# Mutating a minibinder against a DUF2188 protein

The target was a DUF2188 domain-containing protein from Ruthgordonvirinae.

Target sequence: MAKRGERRPWKVSYEWSSGIRGKDAYSSREVAEMHADRIRAAGEGREDSDVVVKVEYQPTKPRNPVA

Starting binder: SKKTVTLTVKDANGNKLTLTFEYDSDEEDDPGNNSTPVTVKNKKGKKLTVFAQLVLKDDGTFELRFYHRGKAKIAKFKSSKEASKALQEFIDSQ

Predicted structure:
């Protein structure tokens, strides 16, 4: 079972050239890397840096630990 | 506990495409899976991939953010139906 804060520790952080940014969380690196690649492909254009995407391991703390 | 929000758009042939966004309220720093690339052929015959992000705001409203090839739009909605309509209009305008 996933421990508290480790359910989805693989974070995909992105920032679009427009200023739109966010982070998604996944339970496995493989899925996170696939998502990152899908975001990069969606931002692919004639210019580099339509989007910057990073995949990082960041254990997450529970939002409501007593629940 | 997980929350799931579903948006629906149609391609040029009227086929329904469903986008699912997932949030987990049990983890304080877990953003869930609130973004997805969407590949669709629009009414103009263009095959495009639009990046869609659905963010649950602190005030209980949803913010839909979508991006395609240098064009971006951010809008607030109270319902998934309104968000679906906004995304459909964005896709069809490209």
């Amino acid at each position: 079972m996933a421990k508290r804060g480790e359910r989805r520790p693989w974070k995909v952080s992105y920032e679009w050239s427009s200023g739109i940014r966010g982070k998604d969380a996944y339970s496995s690196r493989e899925v996170a890397e696939m998502h990152a690649d899908r975001i990069r492909a969606a931002g692919e254009g004639r210019e580099d840096s339509d989007v910057v995407v990073k995949v990082e391991y960041q254990p997450t703390k529970p939002r409501n630990p007593v629940a | 506990s997980k929350k799931t929000v579903t948006l629906t758009v149609k391609d040029a042939n009227g086929n329904k495409l469903t986008l699912t966004f997932e949030y987990d309220s049990d983890e304080e720093d877990d953003p869930g899976n609130n973004s997805t690339p969407v590949t669709v052929k629009n009414k103009k015959g263009k095959k495009l991939t639009v990046f869609a992000q659905l963010v649950l705001k602190d005030d209980g409203t949803f913010e839909l953010r979508f991006y395609h090839r240098g064009k971006a739009k951010i809008a607030k909605f109270k319902s998934s139906k309104e968000a679906s309509k906004a995304l459909q209009e964005f896709i069809d305008s490209q």

Every structure and binding outcome here was computed, not measured in an experiment.

## The binder's acidic loop and fourth strand

E27M/Q53M left the binder far weaker in prediction than the starting design, the first reference. Binder E27, in a loop, had formed a salt bridge with target R7, while Q53, on the fourth strand, had hydrogen-bonded to target Y14. Methionine could replace neither polar interaction, and no reliable complex emerged. Either loss might have been responsible.

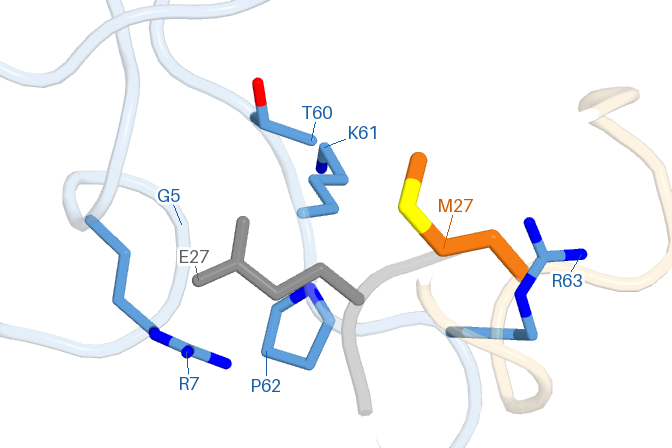
E27M on the reference pose near target R7, P62 and R63, with the old side chain gray, the new one orange and target residues blue. The close-ups each come from a single predicted structure, whose polar contacts are dashed; some don't hold up in repeat predictions, and the text doesn't count them.

The predicted consequence of Q53L/R69I was greatly weakened binding. Binder R69 had only grazed target R46, whereas leucine at 53 again removed the group that bonded to target Y14. The mutant could not be placed with confidence. Suspicion fell on losing Q53, though it was not changed alone.

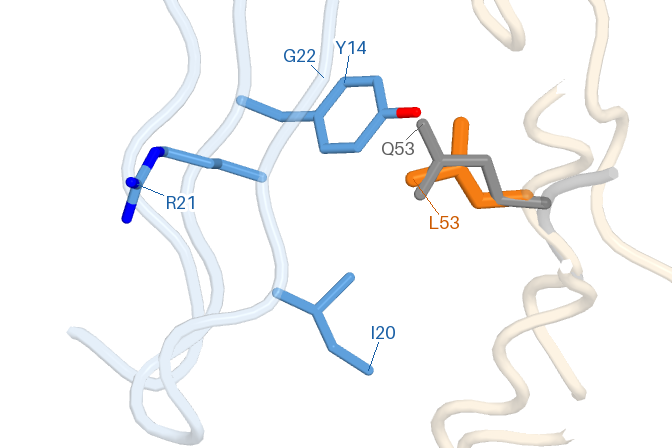
Q53L on the reference pose beside target Y14, I20 and R21.

D30Y rated as sharply reducing computed affinity. The binder's aspartate had paired with target R8 and rested against T60; with tyrosine, no dependable binding mode was found. In this version of the loop, the charge pair may have been an important anchor.

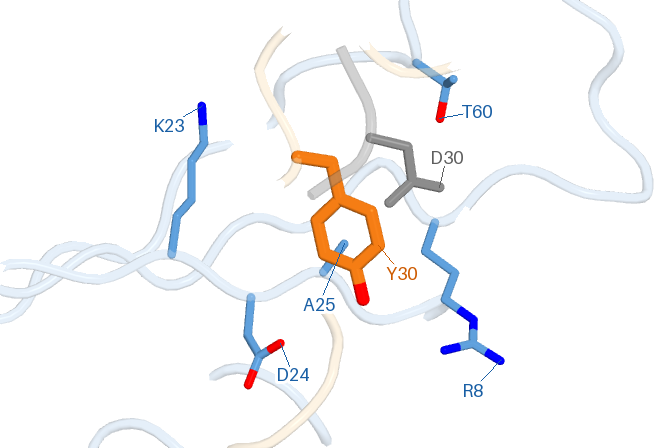
D30Y with target R8, A25 and T60.

P31Y appeared highly detrimental to modelled binding. The proline had nestled against target K11, K23, D24 and A25, and the mutant's position was uncertain. Proline restricts the backbone, so a large aromatic residue may have upset the shape or fit of the starting loop.

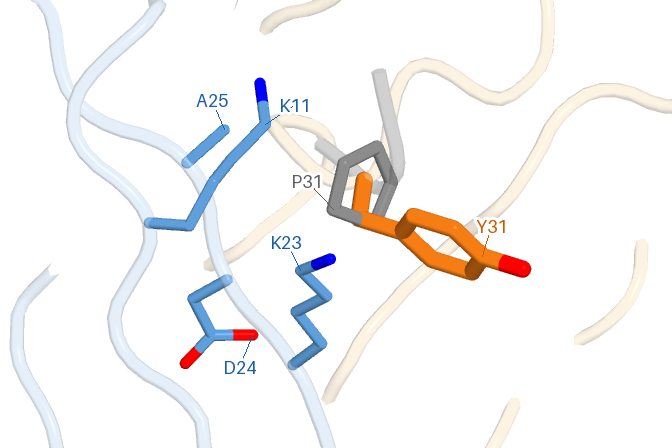
P31Y beside target K11, K23, D24 and A25.

The E27D/E28V mutant was predicted to bind far more weakly than the reference. It shortened the side chain that reached target R7 and put a branched hydrophobic residue where the binder's backbone had bonded to that of target K61. There was no trustworthy pose to show which mattered.

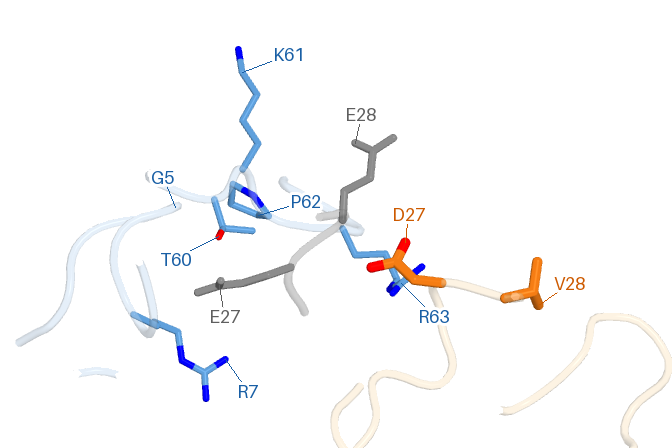
E27D/E28V on the reference pose near target R7, K61 and R63.

## The binder's loop and its flanking strands

D30Y/P31Y/N33Q/P37V made the binder stronger in prediction, and this mutant became the reference. Binder Y30 gave up the salt bridge to target R8, Y31 lay against target A25 and T60, and Q33 kept the contact with target Y26. On the third strand, V37 preserved proline's contacts with target R38 and I39 and also reached A42.

Both tyrosines had been very damaging alone, so their effect evidently depended on context. No single mutation could take the credit.

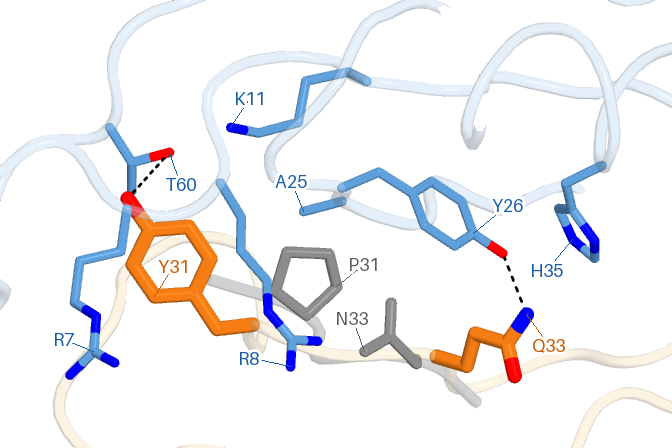
P31Y and N33Q near target A25, Y26 and T60, with the old binder overlaid on the new pose.

E22R/E27D resulted in strengthened computed binding, and both mutations were kept. Binder R22 lost glutamate's salt bridge to target R8, but D27 formed one with target R7, where E27 had by now made only glancing contacts. Binder Q33 also gained a hydrogen bond to the backbone of target A25. The loop may have settled better overall.

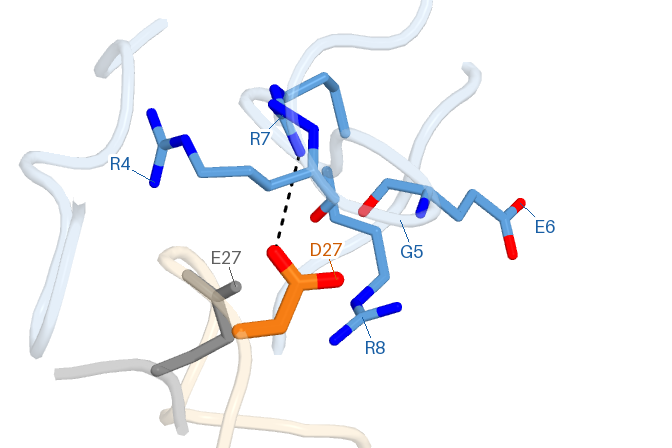
E27D near target R7 and R8, with the old binder overlaid on the new pose.

D27H/V37I was classed as affinity-reducing in the model and was dropped. Histidine lost the salt bridge to target R7. Isoleucine still touched R38 and I39 on the target's helix, but the backbone hydrogen bond to R38 disappeared. Binder K2 also came close to the like-charged target R7. Any of these could have contributed.

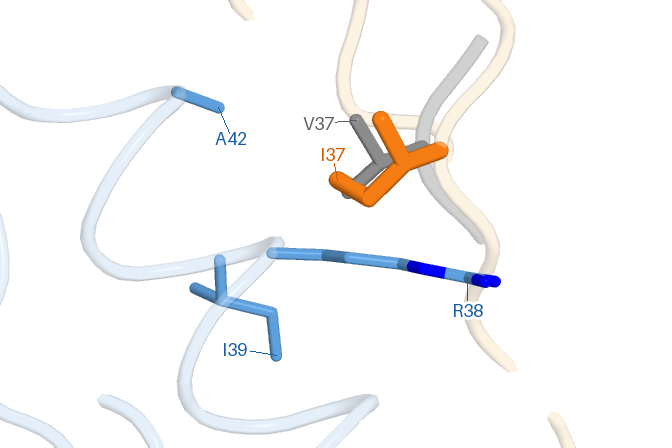
V37I against target R38, I39 and A42.

## Along the target's strands

T36A/Y67H appeared beneficial to predicted binding and gave the next reference. Binder position 36 only brushed the target's helix before and after. On the fifth strand, H67 kept tyrosine's packing against target W16 and S18, but hydrogen-bonded to S18 instead of D50. Binder N34 gained a hydrogen bond to target Y14, and binder A72 met target I20. The smaller side chains may have allowed a closer fit.

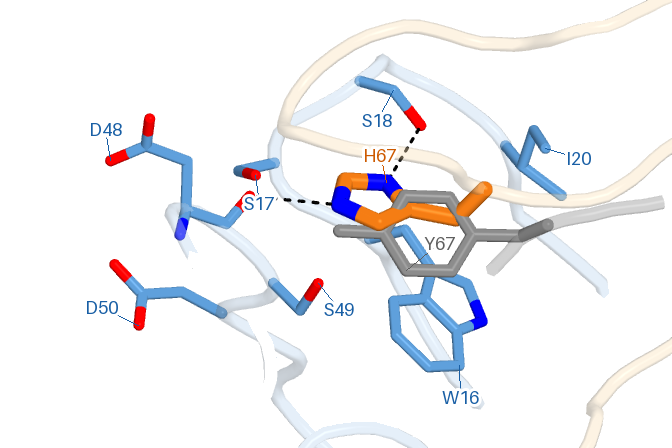
Y67H among target W16, S18 and D50.

The G32F/H67F mutant was a weaker binder than the reference in the model. Binder F32 kept its backbone bond to target A25 and added packing on R8. F67 still touched target W16 but could not hydrogen-bond to S18, and binder Q33 lost its hold on target A25 and Y26. New salt bridges to target R7 and R8 apparently did not compensate.

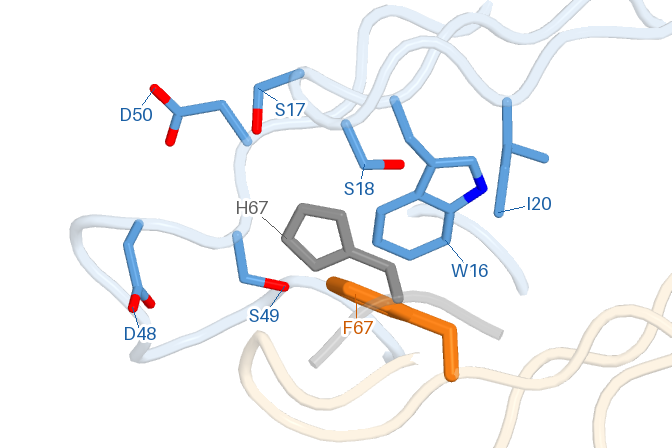
H67F beside target W16, S18 and I20.

Y30H/Q33L/N34S/A72S left the binder with weaker predicted affinity. H30 rested on target A25 instead of T60. L33 lost the contacts with target A25 and Y26, S34 lost the hydrogen bonds to target Y14 and D24, and S72 only skimmed target I20. Binder H67's bond to target S18 went too. The thinner hydrogen-bond network was a plausible cause.

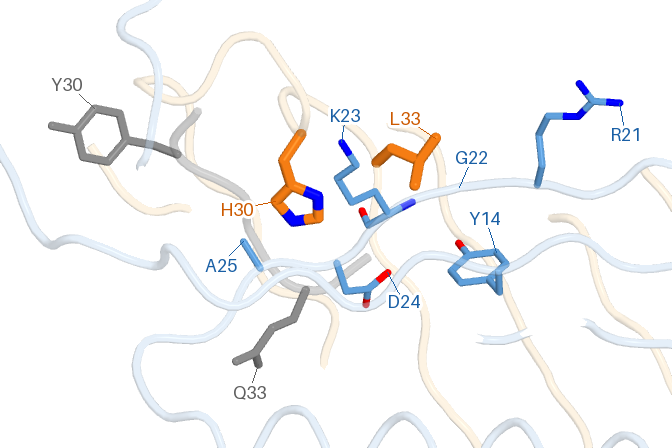
Q33L and Y30H near target K23, D24 and A25, with the old binder overlaid on the new pose.

The computed effect of R65E was weakened binding. Both side chains lay against target I20, but with glutamate, binder H67 lost its bond to target S18 and binder A72 left I20. Other contacts formed, so the cost of reversing the charge may have come indirectly, through rearrangement of this patch.

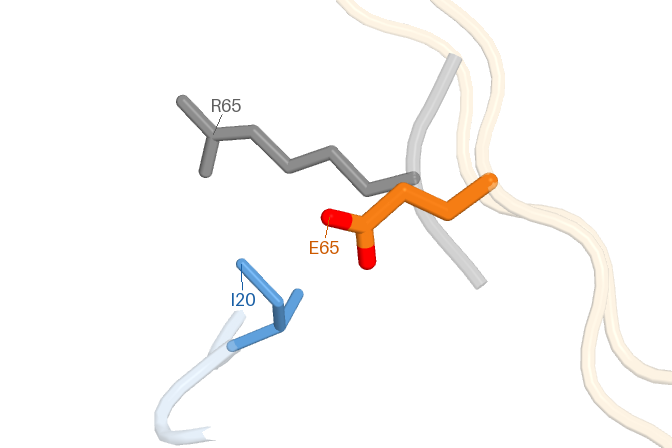
R65E next to target I20.

H67N registered as affinity-enhancing in prediction and was carried forward. Asparagine kept the packing on target W16 and the hydrogen bond to S18. Binder A72 now also touched S18, and binder D24 formed a salt bridge with target R8. A compact polar side chain seemed to supply the bond while leaving room for its neighbours.

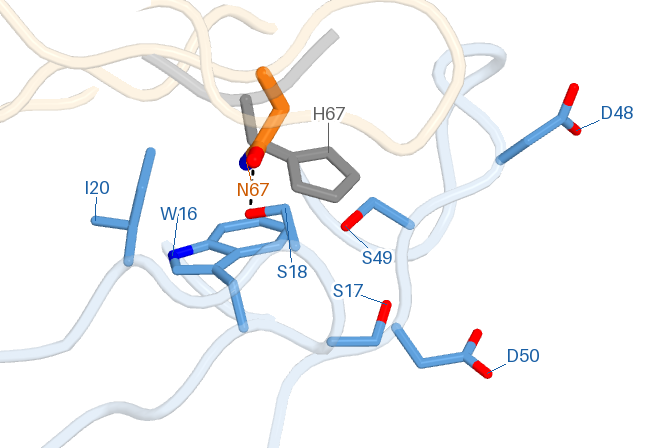
H67N with target W16, S18 and I20.

## The rim and the target's helix

R69N appeared inconsequential for modelled binding, so the reference kept its arginine. This binder loop residue had grazed target E47, and asparagine merely brushed target R46 and D48. There was probably little to gain or lose.

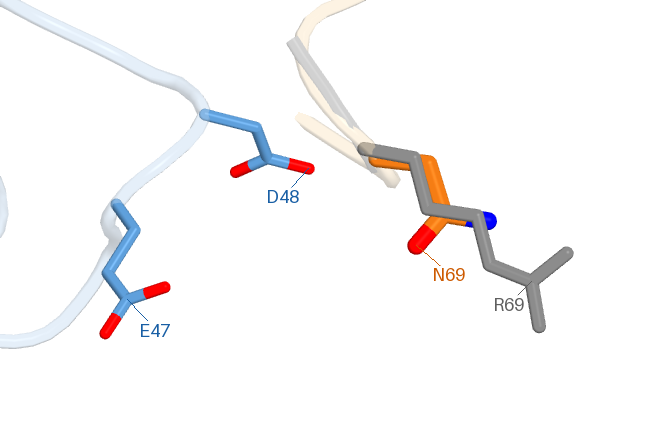
R69N near target E47 and D48.

The K2N/D27Q/N34I/K46Q mutant was expected to bind more weakly than the reference. Binder K2 and D27 had no firm contacts at this stage, and Q46 removed a positive charge near target R46. I34 kept its backbone bond to target D24 but lost the hydrogen bond to Y14, while binder Q33 lost its bond to target A25. These losses may have outweighed new backbone bonds to target K61 and R63.

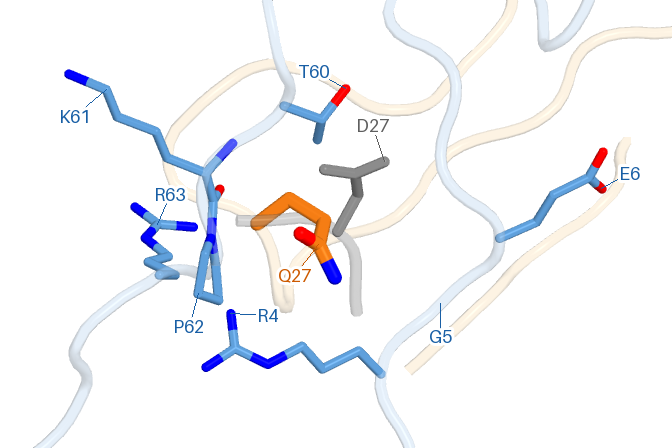
D27Q near target K61, P62 and R63.

A36L left the binder far weaker in the model. Like alanine, leucine hardly touched target H35, yet the binder shifted. Its Y31 lost a backbone bond to target R8, and its G32 and Q33 both lost their bonds to target A25. The extra bulk probably prevented the binder from sitting as before.

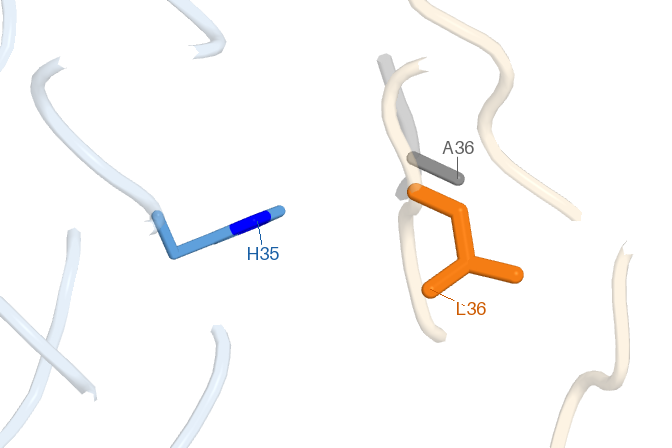
A36L beside target H35.

The predicted result of E28I/Y31F/A36I/V37F was severely weakened binding, with no credible pose. Binder E28 had lacked a stable contact, and Y31 had leaned on target K11 and K23. Binder A36 and V37 had faced the target's helix, so enlarging both may have crowded it, although the mutations were not separated.

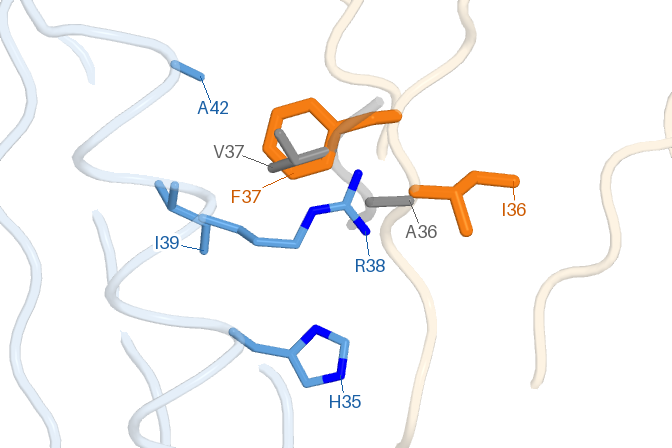
V37F and A36I against target H35, R38, I39 and A42.

## The whole interface

The best design carried E22R/E27D/D30Y/P31Y/N33Q/T36A/P37V/Y67N. It had a confidently modelled interface and was predicted to bind far better than the start.

Final binder: SKKTVTLTVKDANGNKLTLTFRYDSDDEDYYGQNSAVVTVKNKKGKKLTVFAQLVLKDDGTFELRFNHRGKAKIAKFKSSKEASKALQEFIDSQ

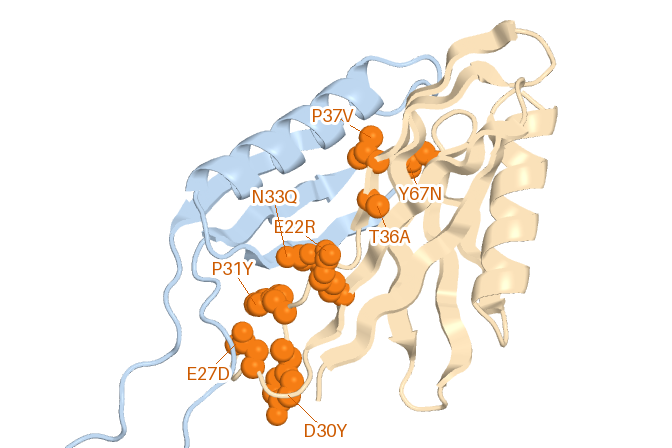
The final complex, with the target pale blue, the binder pale orange and side chains that differ from the start as orange spheres.

The predictions favored a polar binder segment running along the target's strands: G32 and Q33 bonding to target A25, N34 to target Y14 and D24, and S35 to target D24 and H35. Beside it, binder F51, never mutated, covered target Y14, W16, I20 and I39, while binder Q53 bonded to Y14. Mutants with hydrophobic residues at binder 33, 34 or 53 all fared worse, though each carried other mutations.

Against the target's helix, the predictions favored modest side chains, with alanine at binder 36 and valine at 37. Near target W16, S18 and I20, they preferred a compact hydrogen-bonding asparagine at binder 67 and arginine over glutamate at 65. They argued against adding bulk beside the helix, trading the central hydrogen bonds for peripheral salt bridges, or judging loop positions 30 and 31 apart from their neighbours.